The target is plastocyanin from Betaproteobacteria: MRPLSRVSPRHLVRRLVAAGCTALSVVWAPNLPAQDRAVTTIDSDGVQRIAIVGGSYFFRPDRILAKAGQPLHLIVRMEEGIVPHRFVLDGPDGKPVADIELATTPKTVQIDLPPGRYSYTCPNRLLMFKSHRERGMSGTLEIRN

The starting minibinder is: LEREYRREYRRLYRRFARFVRQEPIGAQYREIQEMAQQARQQGASQQYLQQIDQLEQQLEQVVMRFYSQYIRREMRRFERRLRRQ

All structures here are computer models, and the effects on binding are predicted from them rather than measured.

What happens when the starting binder receives P24E and Y29W, both in helix 2?

Result: The pair is predicted to strengthen binding. E24 forms a salt bridge with target R10, where proline had no lasting contact. W29 still lies against target M128 and F129, though it loses tyrosine's hydrogen bond to the M128 backbone. The pose shifts, and either the charge pair or the broader ring could be responsible. This variant becomes the parent sequence, on which further edits are made.

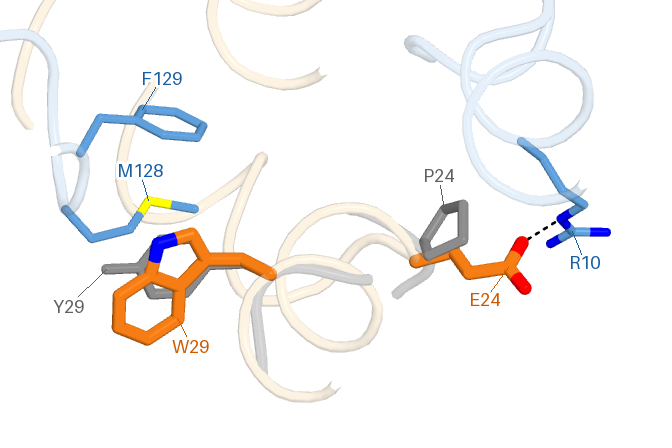
Y29W and P24E near target R10, M128 and F129, with the old binder laid onto the new pose (old side chains gray, new ones orange, target residues blue). Throughout, dashed lines are the polar contacts of just the one model drawn; the text follows the consensus of the predictions, so the two can differ.

How do Q51A and V63L, in helix 3, affect the parent sequence?

Result: This variant is a poorer predicted binder and is set aside. A51 loses glutamine's contact with target L24. Binder V63 touched target L126 and F129, whereas leucine, in a shifted pose, reaches only F129. Either loss of packing may contribute.

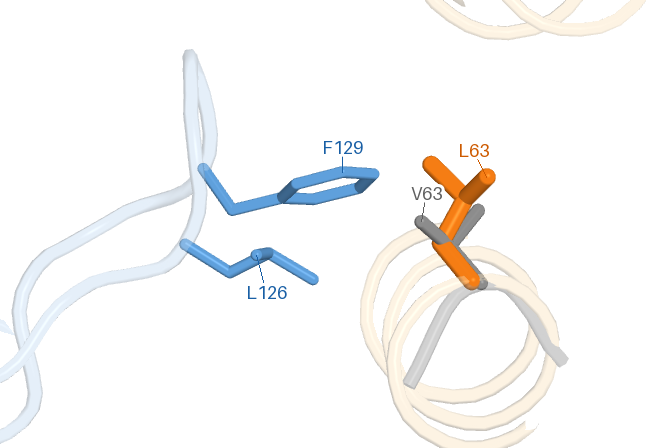
V63L beside target L126 and F129, with the old binder laid onto the new pose.

What follows from Y13R and A17Q in helix 1, together with L59F and V63F in helix 3?

Result: The calculation strongly disfavors them, and none is kept. No reliable pose emerges, so only the old contacts offer clues. Binder Y13 lay against target L127 and hydrogen-bonded to its backbone, A17 grazed that leucine, and L59 and V63 met target F129. Adding charge and bulk around this nonpolar loop may spoil the fit.

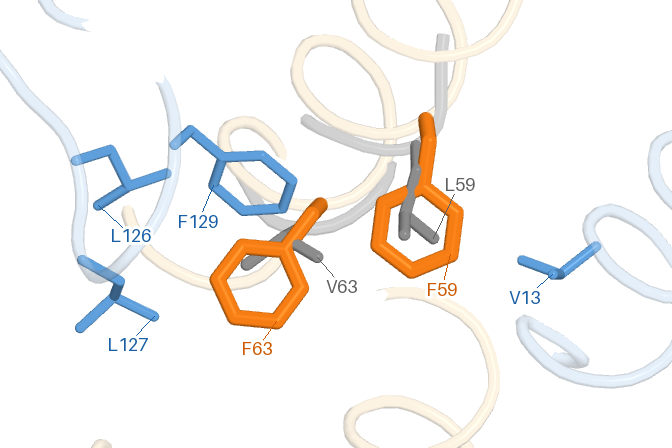
V63F and L59F laid onto the parent pose, near target V13, L126, L127 and F129.

How does the binder fare with V20I in helix 1 and D53Q in helix 3?

Result: It is predicted to bind much more weakly, so the parent sequence stays. The variant cannot be placed with confidence. Previously, binder V20 touched target L127, and D53 formed salt bridges with target K130 and R135. Neutral glutamine cannot replace that charge pairing, although crowding by isoleucine is also possible.

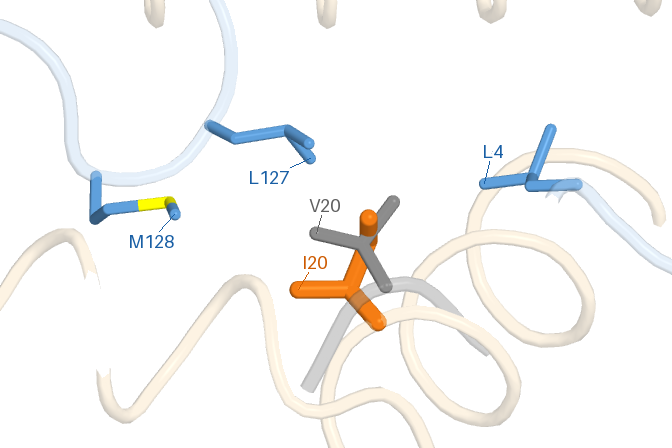
V20I laid onto the parent pose, near target L4, L127 and M128.

What is the effect of E60Y and Y70M in helix 3?

Result: Together they are predicted to be neutral and are not adopted. Binder position 60 gives up its salt bridge with target R135, but the new ring rests against target Y57, L126, F129 and R135 and hydrogen-bonds to Y57. M70 loses tyrosine's contact with target M1, and the pose moves. The added packing may offset these losses.

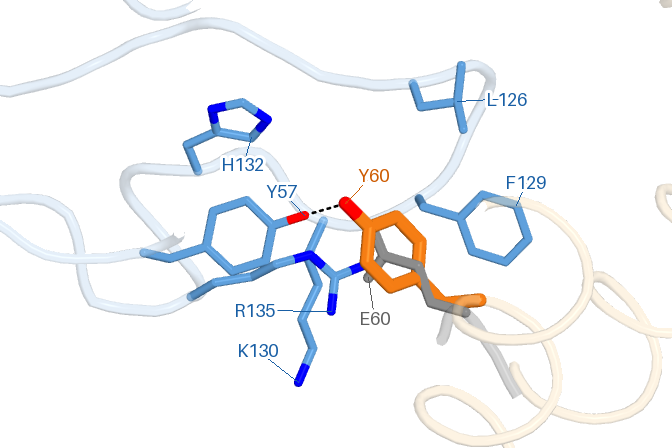
E60Y among target Y57, L126, F129 and R135.

Does I25W, alone in helix 2, change anything?

Result: The variant is predicted to bind more tightly and becomes the parent sequence. Tryptophan meets target P9, as isoleucine did, and its flat face may suit the proline ring better. The benefit could also be indirect: as the pose shifts, binder V20 moves from target L127 to M128, E56 pairs with target K130, and I71 reaches target I82.

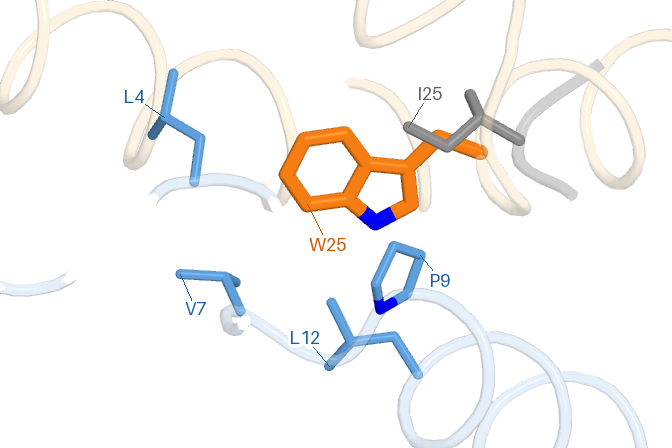
I25W near target L4, V7, P9 and L12.

What does removing a hydroxyl from helix 3, through Y67F, do?

Result: Predicted binding is about the same, and the parent sequence keeps Y67. Tyrosine only brushed target I82 and L126, while phenylalanine settles against I82. Binder Y9 also gains a hydrogen bond to the I82 backbone, and Y13 reaches target L126, yet these contacts bring no clear advantage.

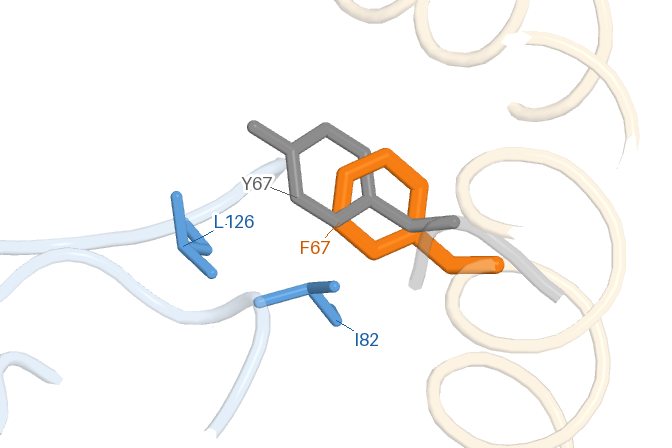
Y67F beside target I82 and L126.

How does Q28H in helix 2 combine with E56R, Q57K and E60K in helix 3?

Result: The set is predicted to be highly deleterious and is dropped. It yields no trustworthy pose. In the parent sequence, Q28 touches target V13, Q57 lies against target R135, and E56 and E60 pair with target K130 and R135, respectively. Facing those basic residues with positive charges probably causes repulsion, though no edit is isolated.

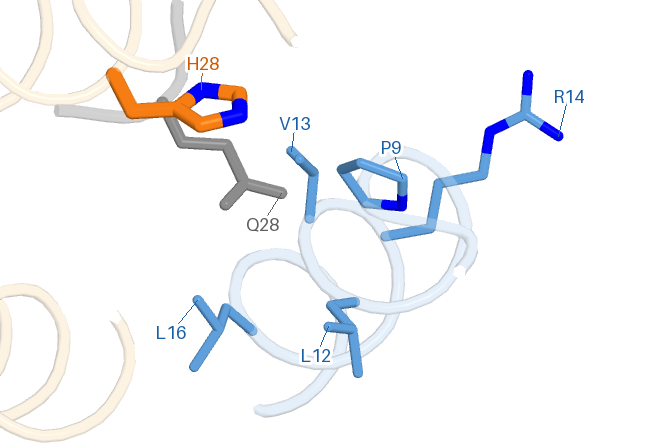
Q28H laid onto the parent pose, near target P9, L12, V13, R14 and L16.

What about W25K and W29Y in helix 2, with M64E and F66R in helix 3?

Result: These edits are predicted to weaken binding greatly and are discarded. K25 loses the contact with target P9, and R66 loses a faint one with target V7. Y29 regains its hydrogen bond to the target M128 backbone. Binder position 64 moves from target L126 and F129 to V83 and L126, now placing a charge against nonpolar side chains. That mismatch and the removal of W25 are plausible costs.

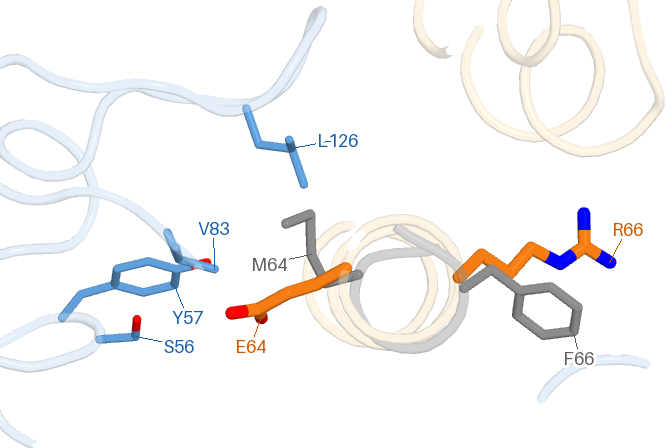
M64E and F66R with target S56, Y57, V83 and L126, the old binder laid onto the new pose.

How does the single edit I71R in helix 3 turn out?

Result: It is disfavored by the calculation, so I71 stays. Isoleucine rested on target I82, while arginine finds no stable partner. In the shifted pose, binder R72 also leaves I82, and E56 separates from target K130. A nonpolar side chain appears to suit this spot better.

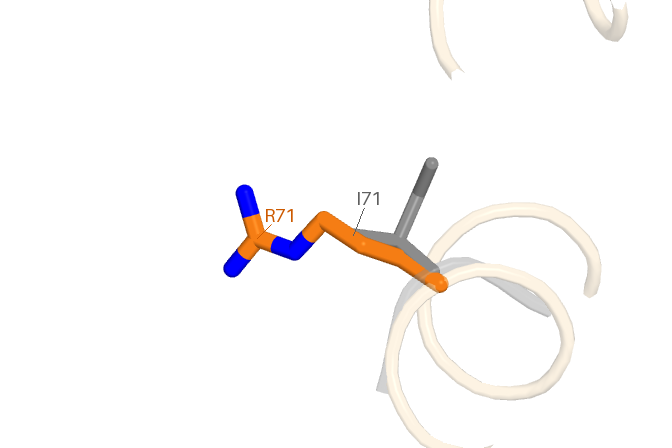
I71R, with the old binder laid onto the new pose and no target residue close enough to draw.

Suppose helix 3 receives Q51R, E56R, E60R and E74D. What happens?

Result: The variant is a far poorer predicted binder and is rejected. Its pose is too uncertain to read. Binder Q51 had no regular contact and E74 only skimmed target M1, whereas E56 and E60 formed salt bridges with target K130 and R135. Reversing those charges is again the likeliest explanation.

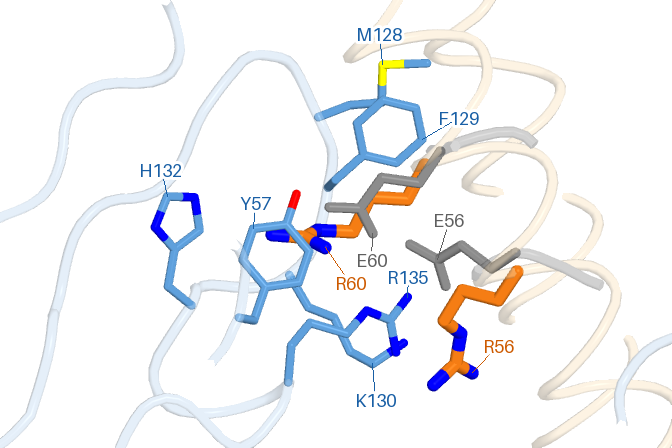
E60R and E56R laid onto the parent pose, near target Y57, F129, K130 and R135.

What do Y70K and R77K, toward the end of helix 3, do?

Result: They are predicted to weaken binding and are not retained. Neither position holds a consistent target contact before or after. The pose shifts, parting binder V20 from target M128 and binder R72 from target I82, but the edited residues' own contacts do not explain the outcome.

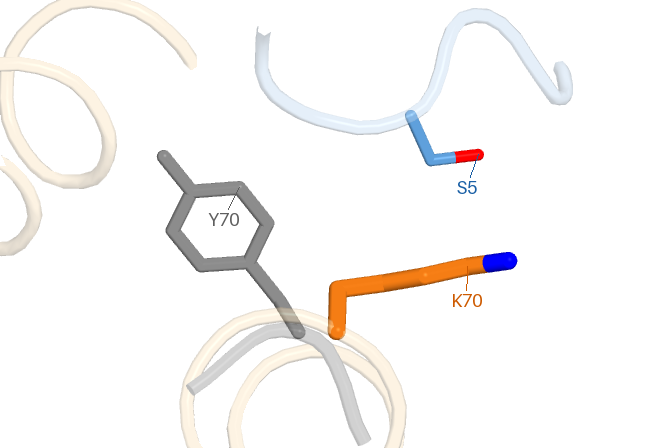
Y70K near target S5, with the old binder laid onto the new pose.

Does Q58S in helix 3 make a difference?

Result: The edit is predicted to be neutral, and the parent sequence is unchanged. Glutamine touched target L16, which the shorter serine does not, while binder Y13 gains contact with target L126. The L16 contact seems either dispensable or compensated.

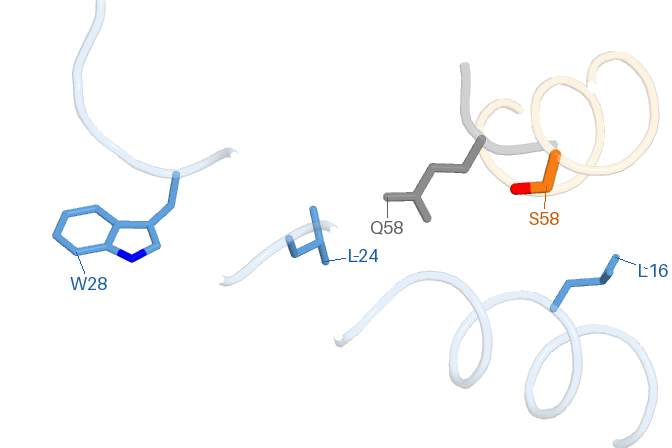
Q58S near target L16, L24 and W28.

What comes of E24G in helix 2, plus F66L, S68R and R72Y in helix 3?

Result: This variant is predicted to bind more weakly and is left behind. G24 loses target R10, L66 trades a glancing contact with target V7 for packing against P3, and binder positions 68 and 72 stay on target I82. As the pose moves, binder D53 loses its salt bridges with target K130 and R135, which may outweigh the new packing.

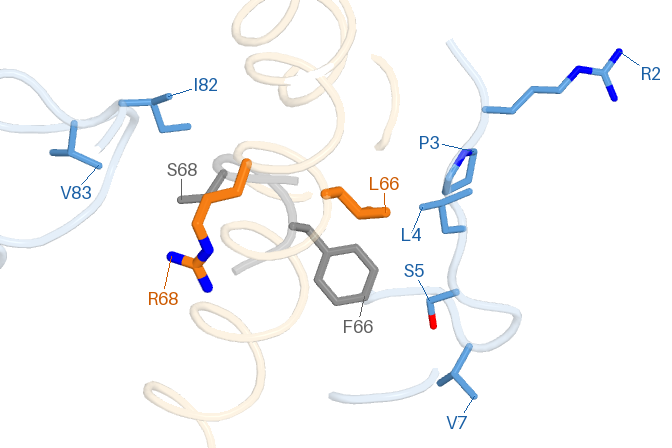
F66L and S68R near target P3, V7, I82 and V83.

How do E24P and E31R in helix 2 work alongside Y67F and S68D in helix 3?

Result: The combination is favored by the calculation, and all four edits enter the parent sequence. P24 gives up target R10, and position 31 remains without a steady contact. F67 sits more fully on target I82, which D68 touches as serine did. Binder Y9 hydrogen-bonds to the I82 backbone and Y13 reaches target L126, but Y67F alone produced these same gains with a neutral outcome. The other edits, or their interplay with F67, therefore seem to matter in a way the contacts leave unclear.

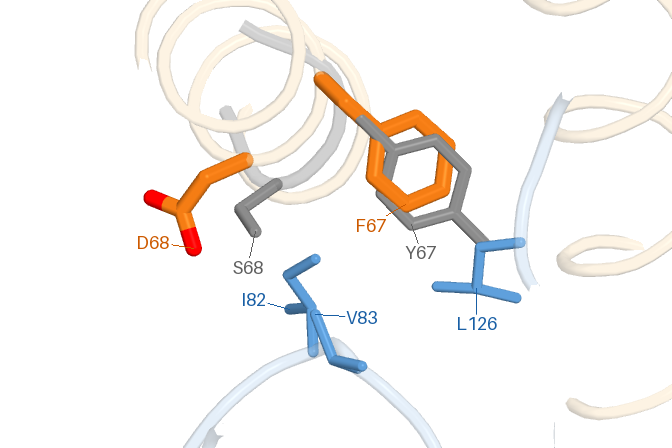
Y67F and S68D beside target I82, V83 and L126.

What happens with W29T in helix 2 and D53V, L59V and M64F in helix 3?

Result: Binding is predicted to weaken sharply, so the edits are dropped. No dependable pose is found. Binder W29 covered target M128 and F129, L59 also met F129, and D53 paired with target K130 and R135, while M64 made only light contacts. Smaller side chains around F129 and the missing acid could each be costly.

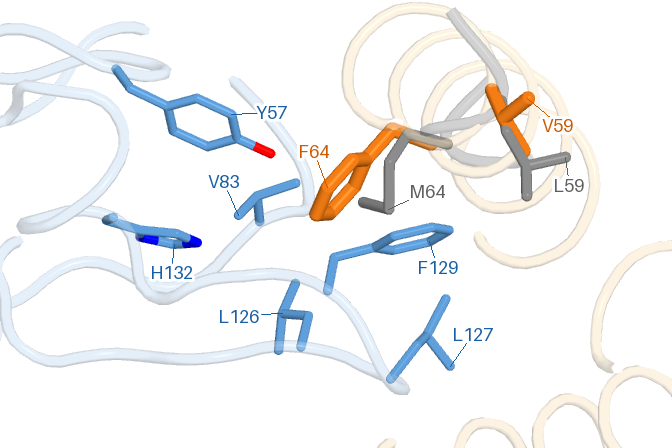
M64F and L59V laid onto the parent pose, near target Y57, V83, L126 and F129.

How does the binder respond to Y9E in helix 1, with E56D, D68S and R72K in helix 3?

Result: The edits are predicted to be deleterious and are not kept. E9 loses the hydrogen bond to the target I82 backbone, S68 only grazes I82, and K72 loses both I82 and arginine's salt bridge with target E80. Binder position 56 switches its salt bridge from target K130 to R135. With binder F67 and I71 also leaving I82, a loosened hold on that loop is a likely cause.

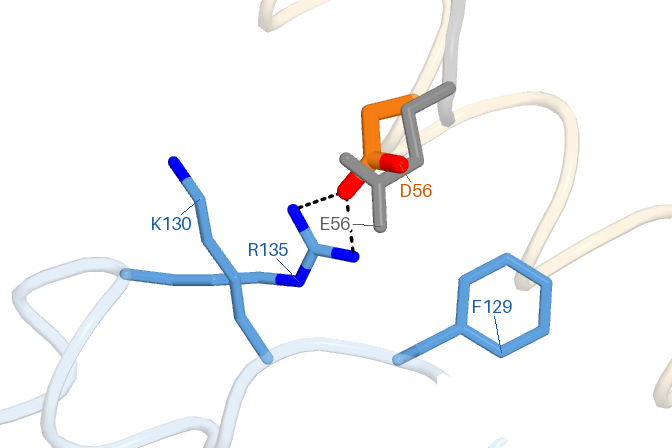
E56D near target F129, K130 and R135, with the old binder laid onto the new pose.

What is the outcome of Y9L in helix 1 and D53Y in helix 3?

Result: The pair makes a much poorer predicted binder and is set aside. The model cannot settle on a pose. Leucine has no side-chain donor for the hydrogen bond Y9 made to target I82, and tyrosine lacks the charge D53 offered target K130 and R135. Either loss could matter.

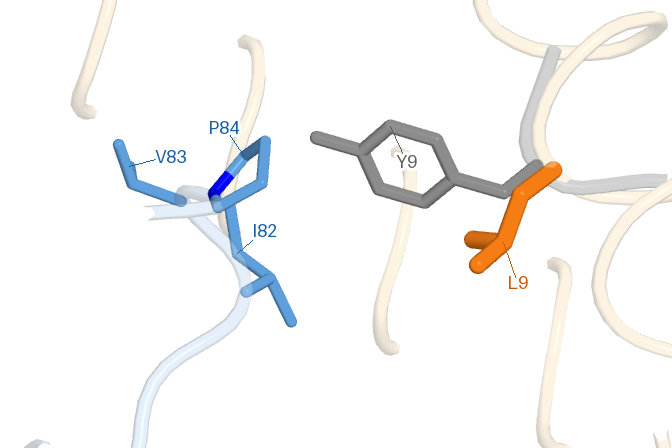
Y9L laid onto the parent pose, near target I82, V83 and P84.

What do R6Y in helix 1 and Q57F in helix 3 change?

Result: Predicted binding is essentially unaltered, and neither edit is adopted. Y6 loses arginine's marginal contact with target E101. Binder F57 keeps glutamine's contact with target R135 and adds target Y57, so a ring seems to fit here without a clear net gain.

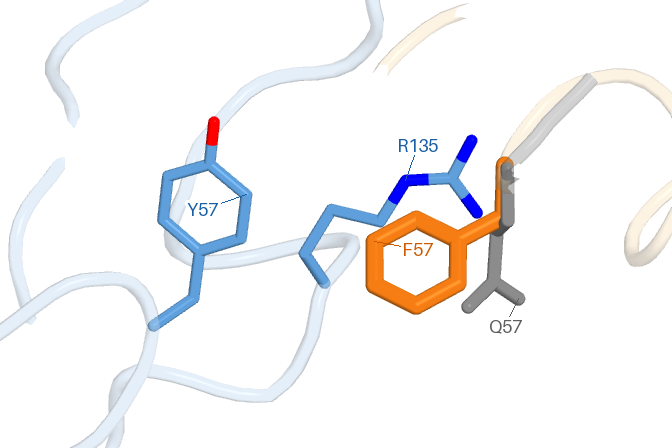
Q57F beside target Y57 and R135, with the old binder laid onto the new pose.

The best design overall carries I25W, Y29W, E31R, Y67F and S68D, with position 24 back to proline. It is a far better predicted binder than the start, and its interface is modelled with confidence.

Its sequence is: LEREYRREYRRLYRRFARFVRQEPWGAQWRRIQEMAQQARQQGASQQYLQQIDQLEQQLEQVVMRFFDQYIRREMRRFERRLRRQ

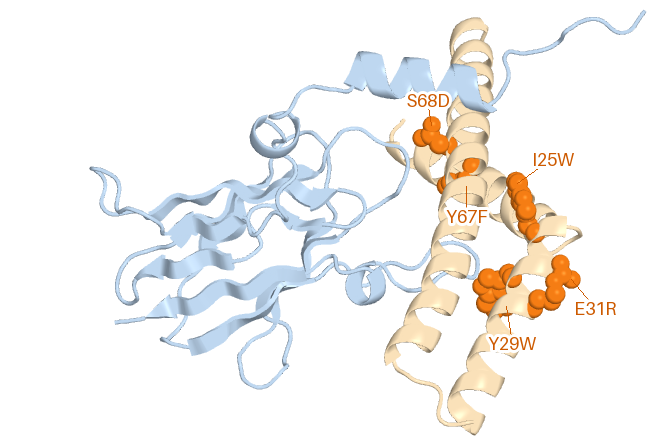
The final complex, with the target pale blue, the binder pale orange and side chains that differ from the start shown as orange spheres.

The predictions favor a binder that covers the target's nonpolar loop, L126 to F129, with aromatic and aliphatic side chains. Binder Y13, F16, V20, W29, L59 and V63 do this, and Y13 adds a hydrogen bond to the target backbone. Tryptophan is also preferred over isoleucine at binder position 25, where it meets target P9 when introduced.

Beside that loop, target K130 and R135 are matched by acids at binder positions 53, 56 and 60, although a variant with tyrosine at 60 is tolerated. Around target I82, the favored arrangement has a hydrogen-bonding Y9, nonpolar F67 and I71, D68 alongside, and R72 reaching target E80.

The calculations argue against positive charges at binder positions 56 and 60, removal of D53, and new charge or resized side chains against the L126 to F129 loop, though these lessons all come from combined edits. Arginine at binder position 71 is disfavored on its own. Extra contacts do not always improve predicted binding, and the favored design holds both nonpolar patches while keeping its acids opposite the target's basic residues.